# Fitting a nanobody to a cupin surface

The site on this cupin domain-containing protein from Reichenbachiellaceae posed a mixed chemical problem. Greasy side chains lay among polar and charged ones, so a binder had to cover the former without stranding the latter away from water.

Target sequence: MEVIRSIKSELIDSNRPIAKAIHKTDCGSTMCIGFNREMKLNEHVTHKPTTLLVLYGSIIYSEKAKTLQLDQLDQYKIPISMPHTVEAREDSMILLMQG

Starting nanobody: QVQLQESGGGLVQAGGSLRLSCAGSGRIDEIESMAWFRQAPGKEREFVSSIYFDEDATVYRDSVKGRFTIARDNAANAVYLQMNSLKPEDTAVYYCAASEFLDLYDYWGQGTQVTVSS

Predicted complex (target, then binder):
Amino acid sequence: MEVIRSIKSELIDSNRPIAKAIHKTDCGSTMCIGFNREMKLNEHVTHKPTTLLVLYGSIIYSEKAKTLQLDQLDQYKIPISMPHTVEAREDSMILLMQG
Amino acid sequence: QVQLQESGGGLVQAGGSLRLSCAGSGRIDEIESMAWFRQAPGKEREFVSSIYFDEDATVYRDSVKGRFTIARDNAANAVYLQMNSLKPEDTAVYYCAASEFLDLYDYWGQGTQVTVSS
């Protein structure tokens, strides 16, 4: 509950996306990342299977030869070891579920 | 907090090798991974390689795979980047970064310049 509200509060004065863990165990992790419009999460990779889910808003996901627009409730399985970026088209909140 | 110090950059001819080091200090017990990024003049910072401490898993950008090797010092929160068969395209400031959670890098070094001449 408090994690998403905390992210929204911190975004008011932030010049970059705000990420916080919702749940972390030995077996898996879920992170929530919030964006103001036009914020960008710079190039990243993942080393474990990771699913991106858009809670609300709209983002542009980019990897080597592919660019996708992901809107509210869209999901995408991020390929392991694939460099990628995420840019918000509008105020957005996403989950990254790794495990 | 966590402090990162890079070293080992310099000028080298194409085909040559360099070894970068990154030493971490401070609250290092919560760091799950460390990575190298690079930024050439006028370009965005790009991922180079990462290492994950729980299984020593490693990831490489395609353009450096087979030429660069990331490794961890067993006794310390230090990582190395061995760069072989260097190309002019590898010229950049190389940054060390550390992550507590899910590949989100909050801690960064000041960077070390690598210049590869033809």
């Amino acid at each position: 509950m408090e994690v998403i509200r905390s992210i929204k509060s911190e975004l008011i004065d932030s010049n970059r996306p705000i990420a916080k863990a919702i749940h972390k165990t030995d077996c898996g992790s879920t992170m929530c990342i919030g964006f103001n419009r036009e914020m960008k999460l710079n190039e990243h990779v993942t080393h474990k299977p990771t699913t991106l889910l858009v809670l609300y808003g709209s983002i542009i996901y980019s990897e080597k030869a592919k660019t996708l627009q992901l809107d509210q409730l869209d999901q995408y399985k991020i390929p392991i070891s694939m460099p990628h970026t995420v840019e918000a088209r509008e105020d957005s909140m996403i989950l990254l579920m790794q495990g | 907090q966590v402090q990162l110090q890079e070293s080992g950059g310099g000028l080298v001819q194409a085909g040559g090798s360099l070894r970068l080091s990154c030493a971490g200090s401070g609250r290092i017990d919560e760091i799950e991974s460390m990575a190298w990024f690079r930024q050439a003049p006028g370009k965005e910072r790009e991922f180079v390689s990462s290492i994950y401490f729980d299984e020593d898993a490693t990831v490489y950008r395609d353009s450096v795979k087979g030429r660069f090797t990331i490794a961890r010092d067993n006794a310390a929160n230090a990582v190395y980047l061995q760069m072989n068969s260097l190309k002019p395209e590898d010229t950049a400031v190389y940054y060390c970064a550390a992550s507590e959670f899910l590949d989100l890098y909050d801690y960064w070094g000041q960077g070390t310049q690598v210049t590869v001449s033809s």

All structures and effects on binding came from computer prediction, and none was measured. Numbering runs sequentially along each chain, not by an antibody scheme. Every swap was in the binder, and each mutant was compared with the parent sequence, the best design up to that point.

At the start, the binder's CDR3 covered the strands around target M31, its CDR2 met the loops bearing target V45, H47 and S81, and its framework supplied salt bridges.

## 1. V59I

V59, in CDR2, packed against target V45 and S81. With the parent sequence as the baseline, V59I raised predicted affinity. Isoleucine kept those contacts and reached target H47, while binder D103 gained a hydrogen bond to target Q98. The extra carbon probably filled spare room. I59 was carried forward.

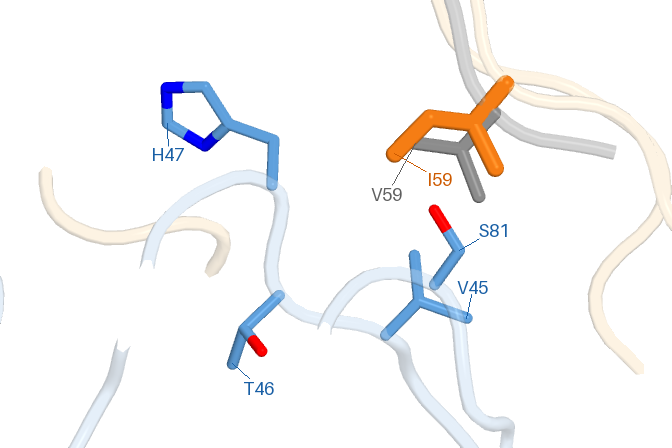
V59I near target V45, H47 and S81, with the old side chain gray, the new one orange and target residues blue. The close-ups each come from a single predicted structure, whose polar contacts are dashed; the discussion ignores those that don't recur across predictions.

## 2. Y52H/L102H

Y52, in CDR2, rested on target H47, and L102, in CDR3, on target S29, M31 and Q98. Here Y52H/L102H kept predicted binding about steady. H52 held the old contact, while H102 added target T30 and L96 and hydrogen-bonded to S29. Those gains may have been offset by burying a polar ring. The parent sequence stayed.

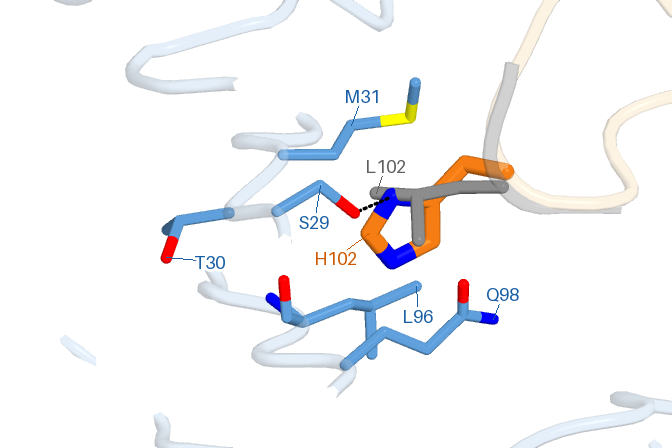
L102H beside target S29, T30, M31, L96 and Q98.

## 3. Y52I

Y52 laid its ring against target H47. Once Y52I was introduced, the nanobody became a weaker binder in the model, with no reliable pose. A branched aliphatic group was probably a poor substitute for a flat ring against histidine.

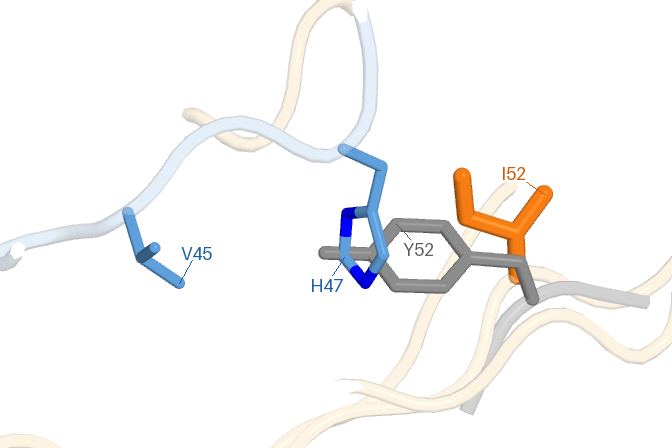
Y52I near target V45 and H47.

## 4. I59F/L102V

I59 touched target V45, H47 and S81, and L102 touched target S29, M31 and Q98. When I59F/L102V went into the binder, predicted affinity fell. The model could not place the mutant confidently. Crowding at 59 or lost reach at 102 could have been responsible.

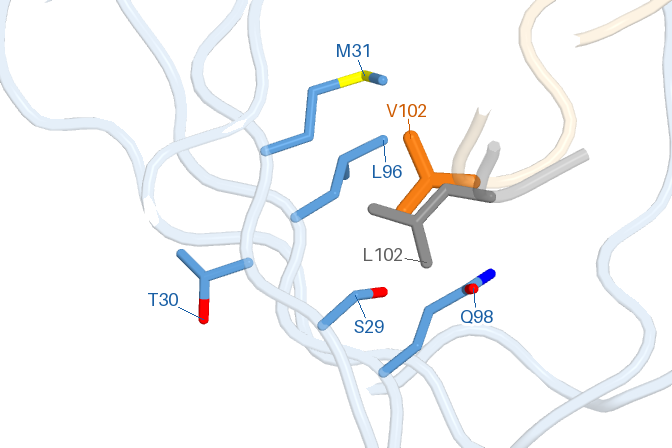
L102V beside target S29, M31 and Q98.

## 5. L102Q/L104P

In CDR3, L102 and L104 both covered target M31, with L104 also meeting target I33. When L102Q/L104P was introduced, the predicted complex was far weaker, and its arrangement uncertain. Glutamine brought polarity to a greasy patch and proline constrained the backbone, either of which might have unsettled the loop.

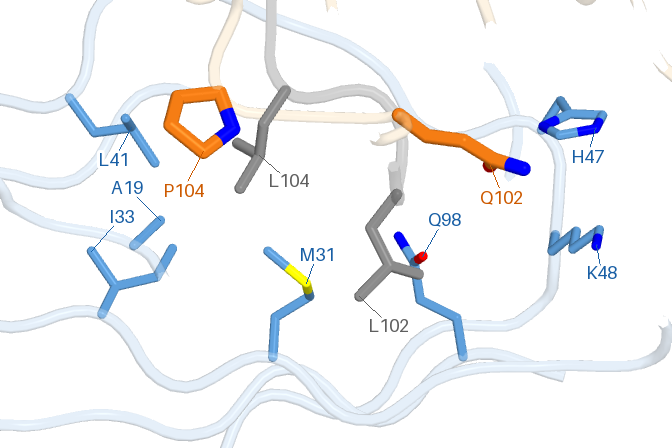
L102Q/L104P around target A19, M31, I33 and Q98.

## 6. E55S/F101Y

E55, in CDR2, formed a salt bridge with target K48, and F101, in CDR3, packed on target A21, K24, S29 and M31. In our computational screen, E55S/F101Y was predicted to leave binding about unchanged. S55 made no lasting contact and Y101 lost M31, but binder D62 paired with target K64 and binder L104 reached target A19, perhaps compensating. Neither swap was kept.

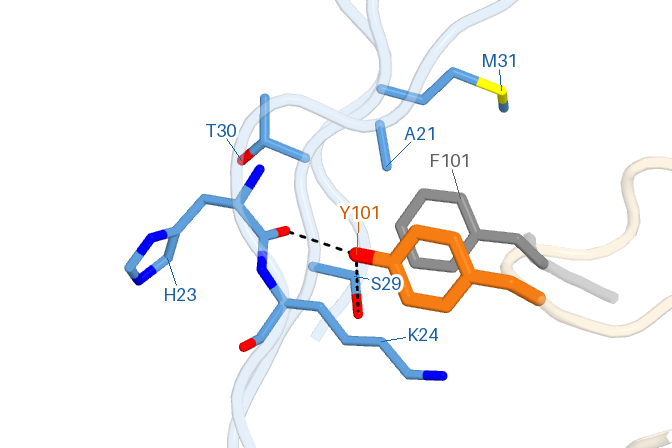
F101Y beside target A21, K24, S29 and M31.

## 7. Y52F/L102P

Y52 met target H47, while L102 spanned target S29, M31 and Q98. Against the parent sequence, Y52F/L102P lowered predicted affinity. F52 spread onto target V45 and T46, but P102 retained only Q98, and neighboring contacts rearranged. Reduced cover of M31 was a plausible cause, though the swaps were not separated.

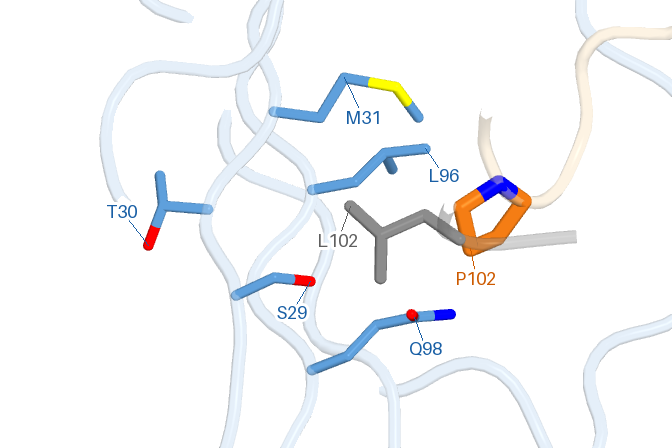
L102P near target S29, M31 and Q98.

## 8. L102F/L104M

L102 lay on target S29, M31 and Q98, and L104 on target M31 and I33. Here L102F/L104M raised predicted binding. F102 added target T30 and L96, and M104 traded I33 for target A19. Broader nonpolar coverage probably outweighed the loss of binder D103's hydrogen bond to Q98. The pair entered the parent sequence together.

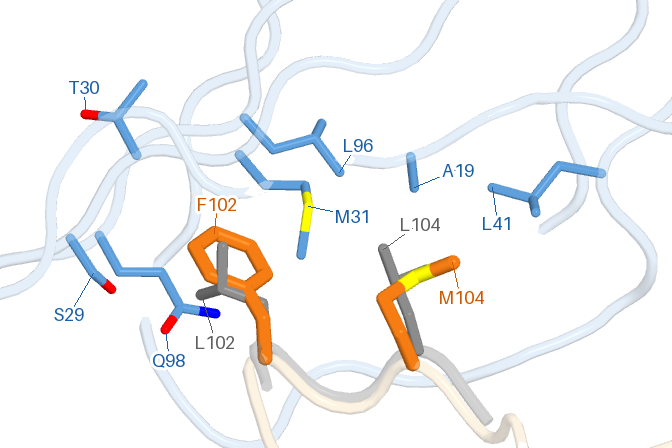
L102F/L104M against target A19, T30, M31 and L96.

## 9. E32D/F101Y

E32, in CDR1, formed a salt bridge with target K24, which F101 also touched along with target A21, S29 and M31. Once E32D/F101Y was introduced, the nanobody was predicted to bind more weakly. Y101 added hydrogen bonds to S29 and the target H23 backbone, but the shorter D32 lost its bridge. Since F101Y had appeared tolerable in mutant 6, the shortened acid was the likelier cause.

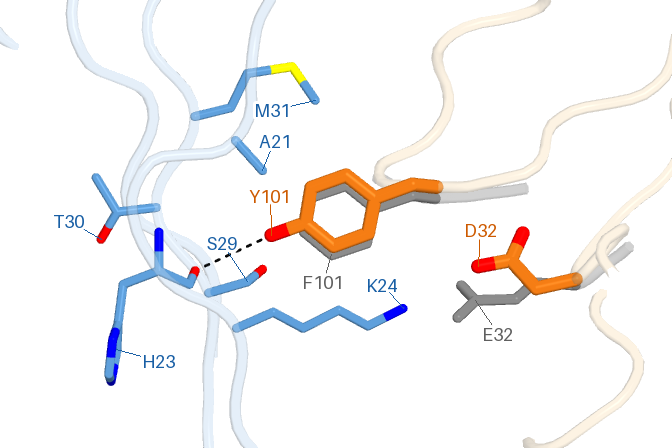
E32D/F101Y near target H23, K24 and S29.

## 10. Y52T/I59L

Y52 and I59 shared target H47, and I59 also touched target V45 and S81. With Y52T/I59L in the binder, predicted affinity fell. T52 still met H47, but L59 lost V45, and binder E55 let go of target H47 and K48. Both the missing ring and leucine's different branching may have loosened CDR2.

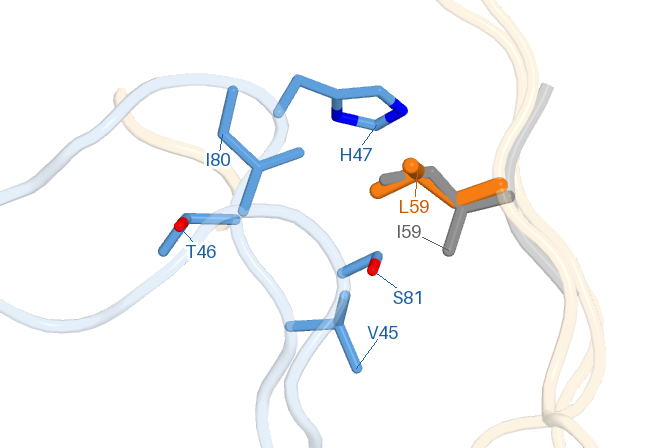
I59L beside target V45, H47 and S81.

## 11. Y52N/E55D

Y52 packed on target H47, while E55 hydrogen-bonded to it and paired with target K48. When Y52N/E55D was introduced, the modelled complex was weaker. N52 still touched H47, but D55 held neither partner, and binder D103 lost a hydrogen bond to H47. Losing the ring or shortening the acid could have explained the drop.

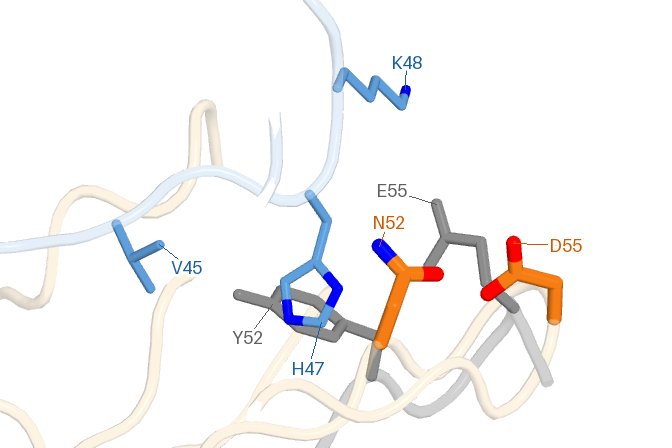
Y52N/E55D near target H47 and K48.

## 12. Y52F/F102W

Y52 contacted target H47, and F102 covered target S29, T30, M31, L96 and Q98. Y52F/F102W was predicted to weaken binding greatly. F52 kept H47, while W102 left T30, reached target T50 and M97 and hydrogen-bonded to S29. Tryptophan may have been too bulky, although the lost hydroxyl at 52 could also have mattered.

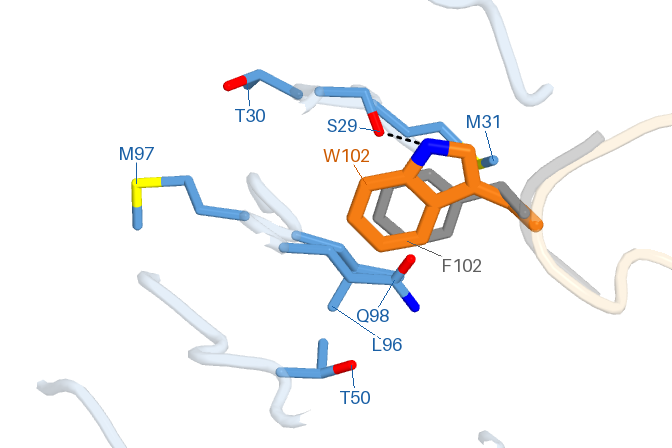
F102W among target S29, M31, T50, L96 and M97.

## 13. S50K

S50, in CDR2, only grazed target V45. Relative to the parent sequence, S50K lowered predicted affinity sharply and left no dependable pose. A long, charged side chain probably found neither room nor a partner beside the valine.

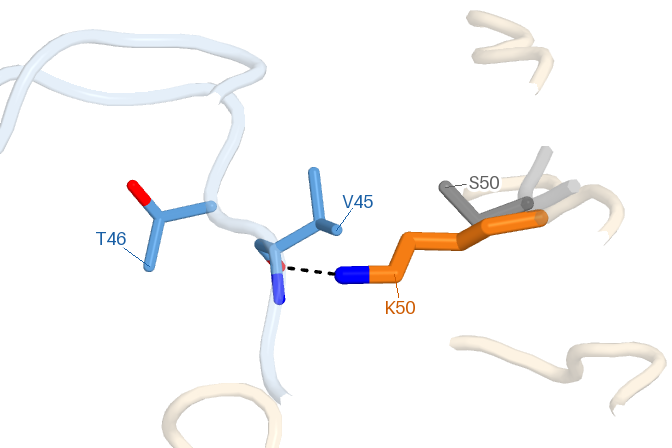
S50K near target V45 and T46.

## 14. S50K/F102E

S50 sat at the edge of target V45, and F102 on the patch around target M31 and L96. Here S50K/F102E greatly lowered predicted binding, and the pose was unresolved. S50K had done as much alone, so the cost of a charge at 102 could not be judged.

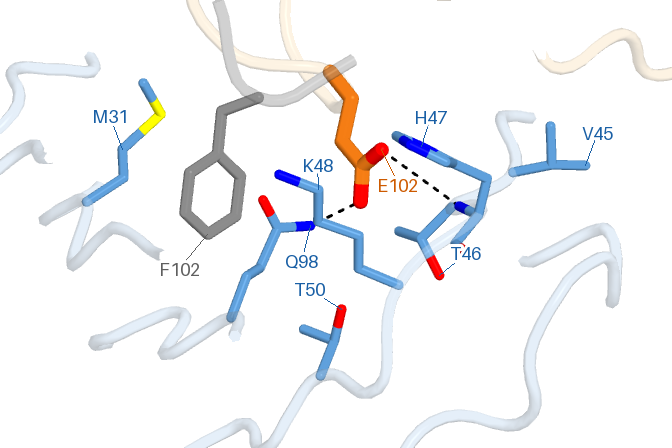
F102E with target M31, H47, K48 and Q98.

## 15. E55D

E55 engaged target H47 and K48. Once E55D was introduced, the nanobody was predicted to be neither a much tighter nor a much weaker binder, and the parent sequence stayed. D55 made no persistent contact, suggesting that these polar links were worth little, perhaps because water could replace them. That pointed to Y52N as the main liability in mutant 11.

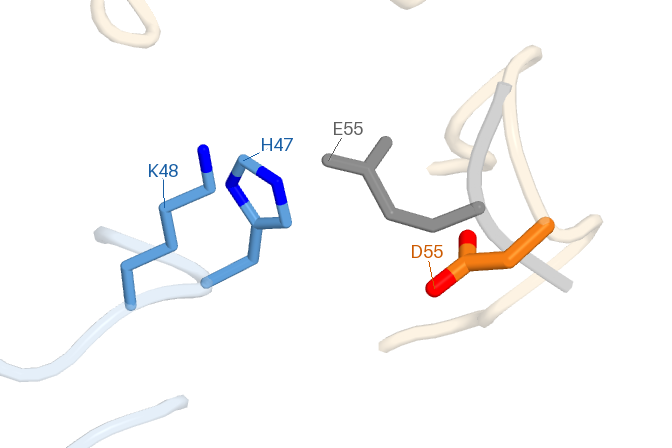
E55D near target H47 and K48.

## 16. E55N/I59N

E55 bonded to target H47 and K48, and I59 nestled among target V45, H47 and S81. When E55N/I59N went in, predicted affinity fell steeply, and no convincing pose emerged. With E55's contacts apparently dispensable, replacing the hydrophobic I59 with a polar amide was the stronger suspect.

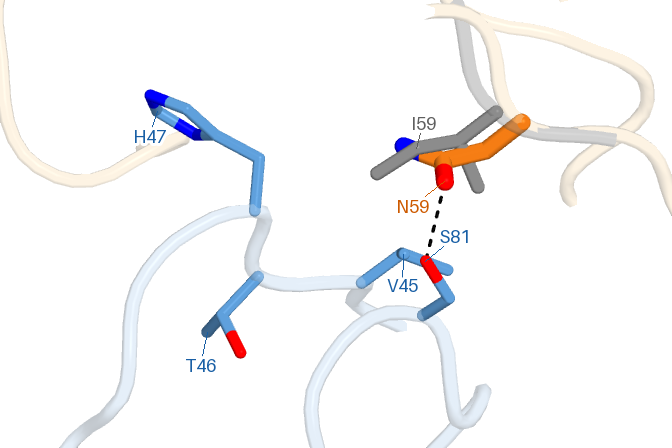
I59N beside target V45, H47 and S81.

## 17. I59Y

I59 bridged target V45, H47 and S81. When I59Y was introduced, the predicted complex was far weaker. Y59 lost V45 and reached target I80, while binder E55 lost its contacts. The ring was probably too large for the space isoleucine filled, consistent with mutant 4.

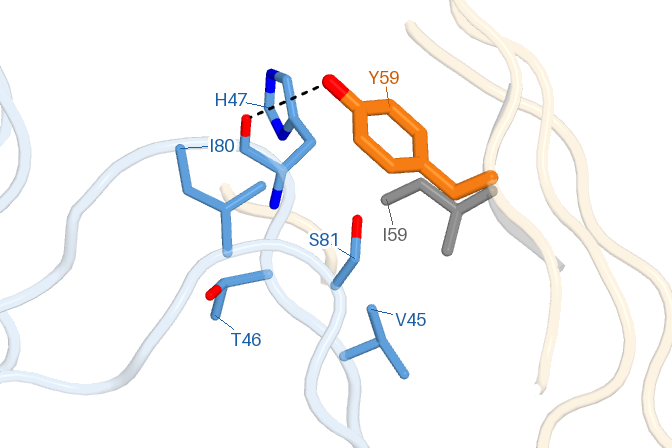
I59Y among target V45, H47, I80 and S81.

## 18. A57T/F102M

A57, in CDR2, had no regular target contact, while F102 covered target S29, T30, M31, L96 and Q98. In the screen, A57T/F102M was predicted to strengthen binding. M102 touched the same residues and T57 stayed clear of the target, so the contacts did not explain the gain. Flexible methionine may have fitted better, or threonine may have steadied CDR2. Both were carried forward.

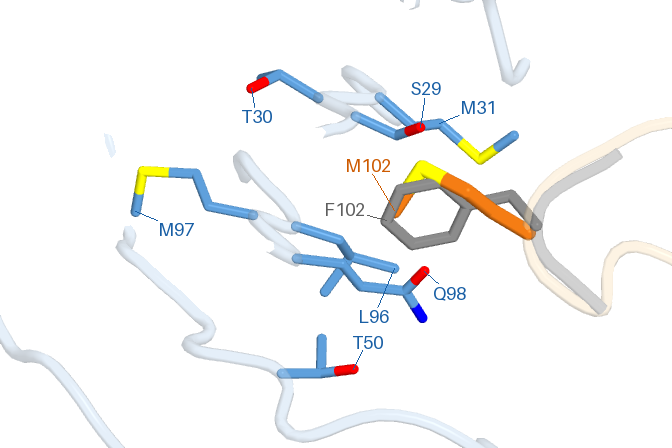
F102M against target S29, T30, M31, L96 and Q98.

## 19. Y52W/D103E

Y52 rested on target H47. D103, in CDR3, hydrogen-bonded to that histidine's side chain and backbone and packed on target V45. With the parent sequence as the baseline, Y52W/D103E left predicted affinity about level. W52 kept H47, and E103 kept the bonds, added one to target Q98 and shifted onto target T46. Binder I59 lost V45, perhaps cancelling any gain. Neither swap was kept.

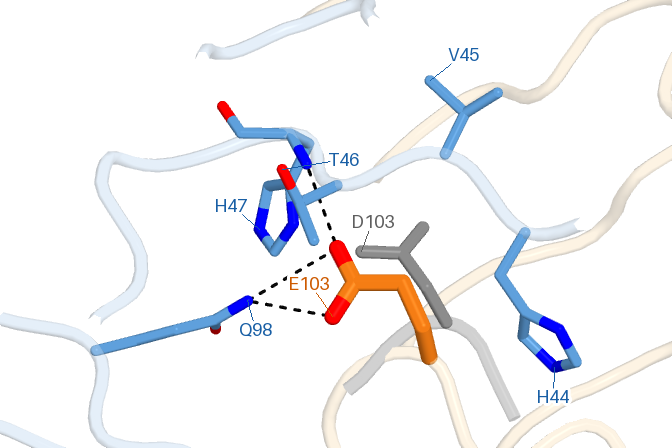
D103E near target V45, T46, H47 and Q98.

## What the predictions favor

The best design was mutant 18, carrying A57T/V59I/L102M/L104M relative to the start. It was predicted to bind far better than the starting nanobody, with moderate confidence in the modelled interface.

Final nanobody: QVQLQESGGGLVQAGGSLRLSCAGSGRIDEIESMAWFRQAPGKEREFVSSIYFDEDTTIYRDSVKGRFTIARDNAANAVYLQMNSLKPEDTAVYYCAASEFMDMYDYWGQGTQVTVSS

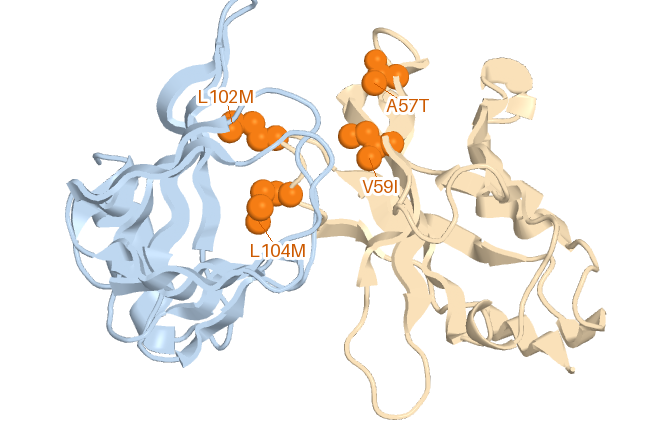
The whole final complex, with the target pale blue, the binder pale orange and side chains that differ from the start as orange spheres.

The predictions favored nonpolar cover of target M31 and its neighbors by binder F101, M102 and M104. Methionine or phenylalanine at 102 featured in improved designs, though never as a lone swap. Against target V45, H47 and S81, they favored isoleucine at binder 59 and an aromatic ring at 52, with tyrosine the safest choice.

Around this packing, the best model kept binder D103 hydrogen-bonded to target H47 and binder F47 to the target E43 backbone. Binder E32, E44 and R61 formed salt bridges with target K24, K40 and E43, respectively. Of these, only E32 was varied, and it appeared to need its length, whereas the contacts of binder E55 seemed optional.

The clearest things to avoid in the binder were lysine at 50, tyrosine at 59 and isoleucine at 52. Paired swaps also argued, less directly, against other nonaromatic residues at 52, against leucine, phenylalanine or asparagine at 59, against short, very bulky or strongly polar residues at 102, and against proline at 102 or 104.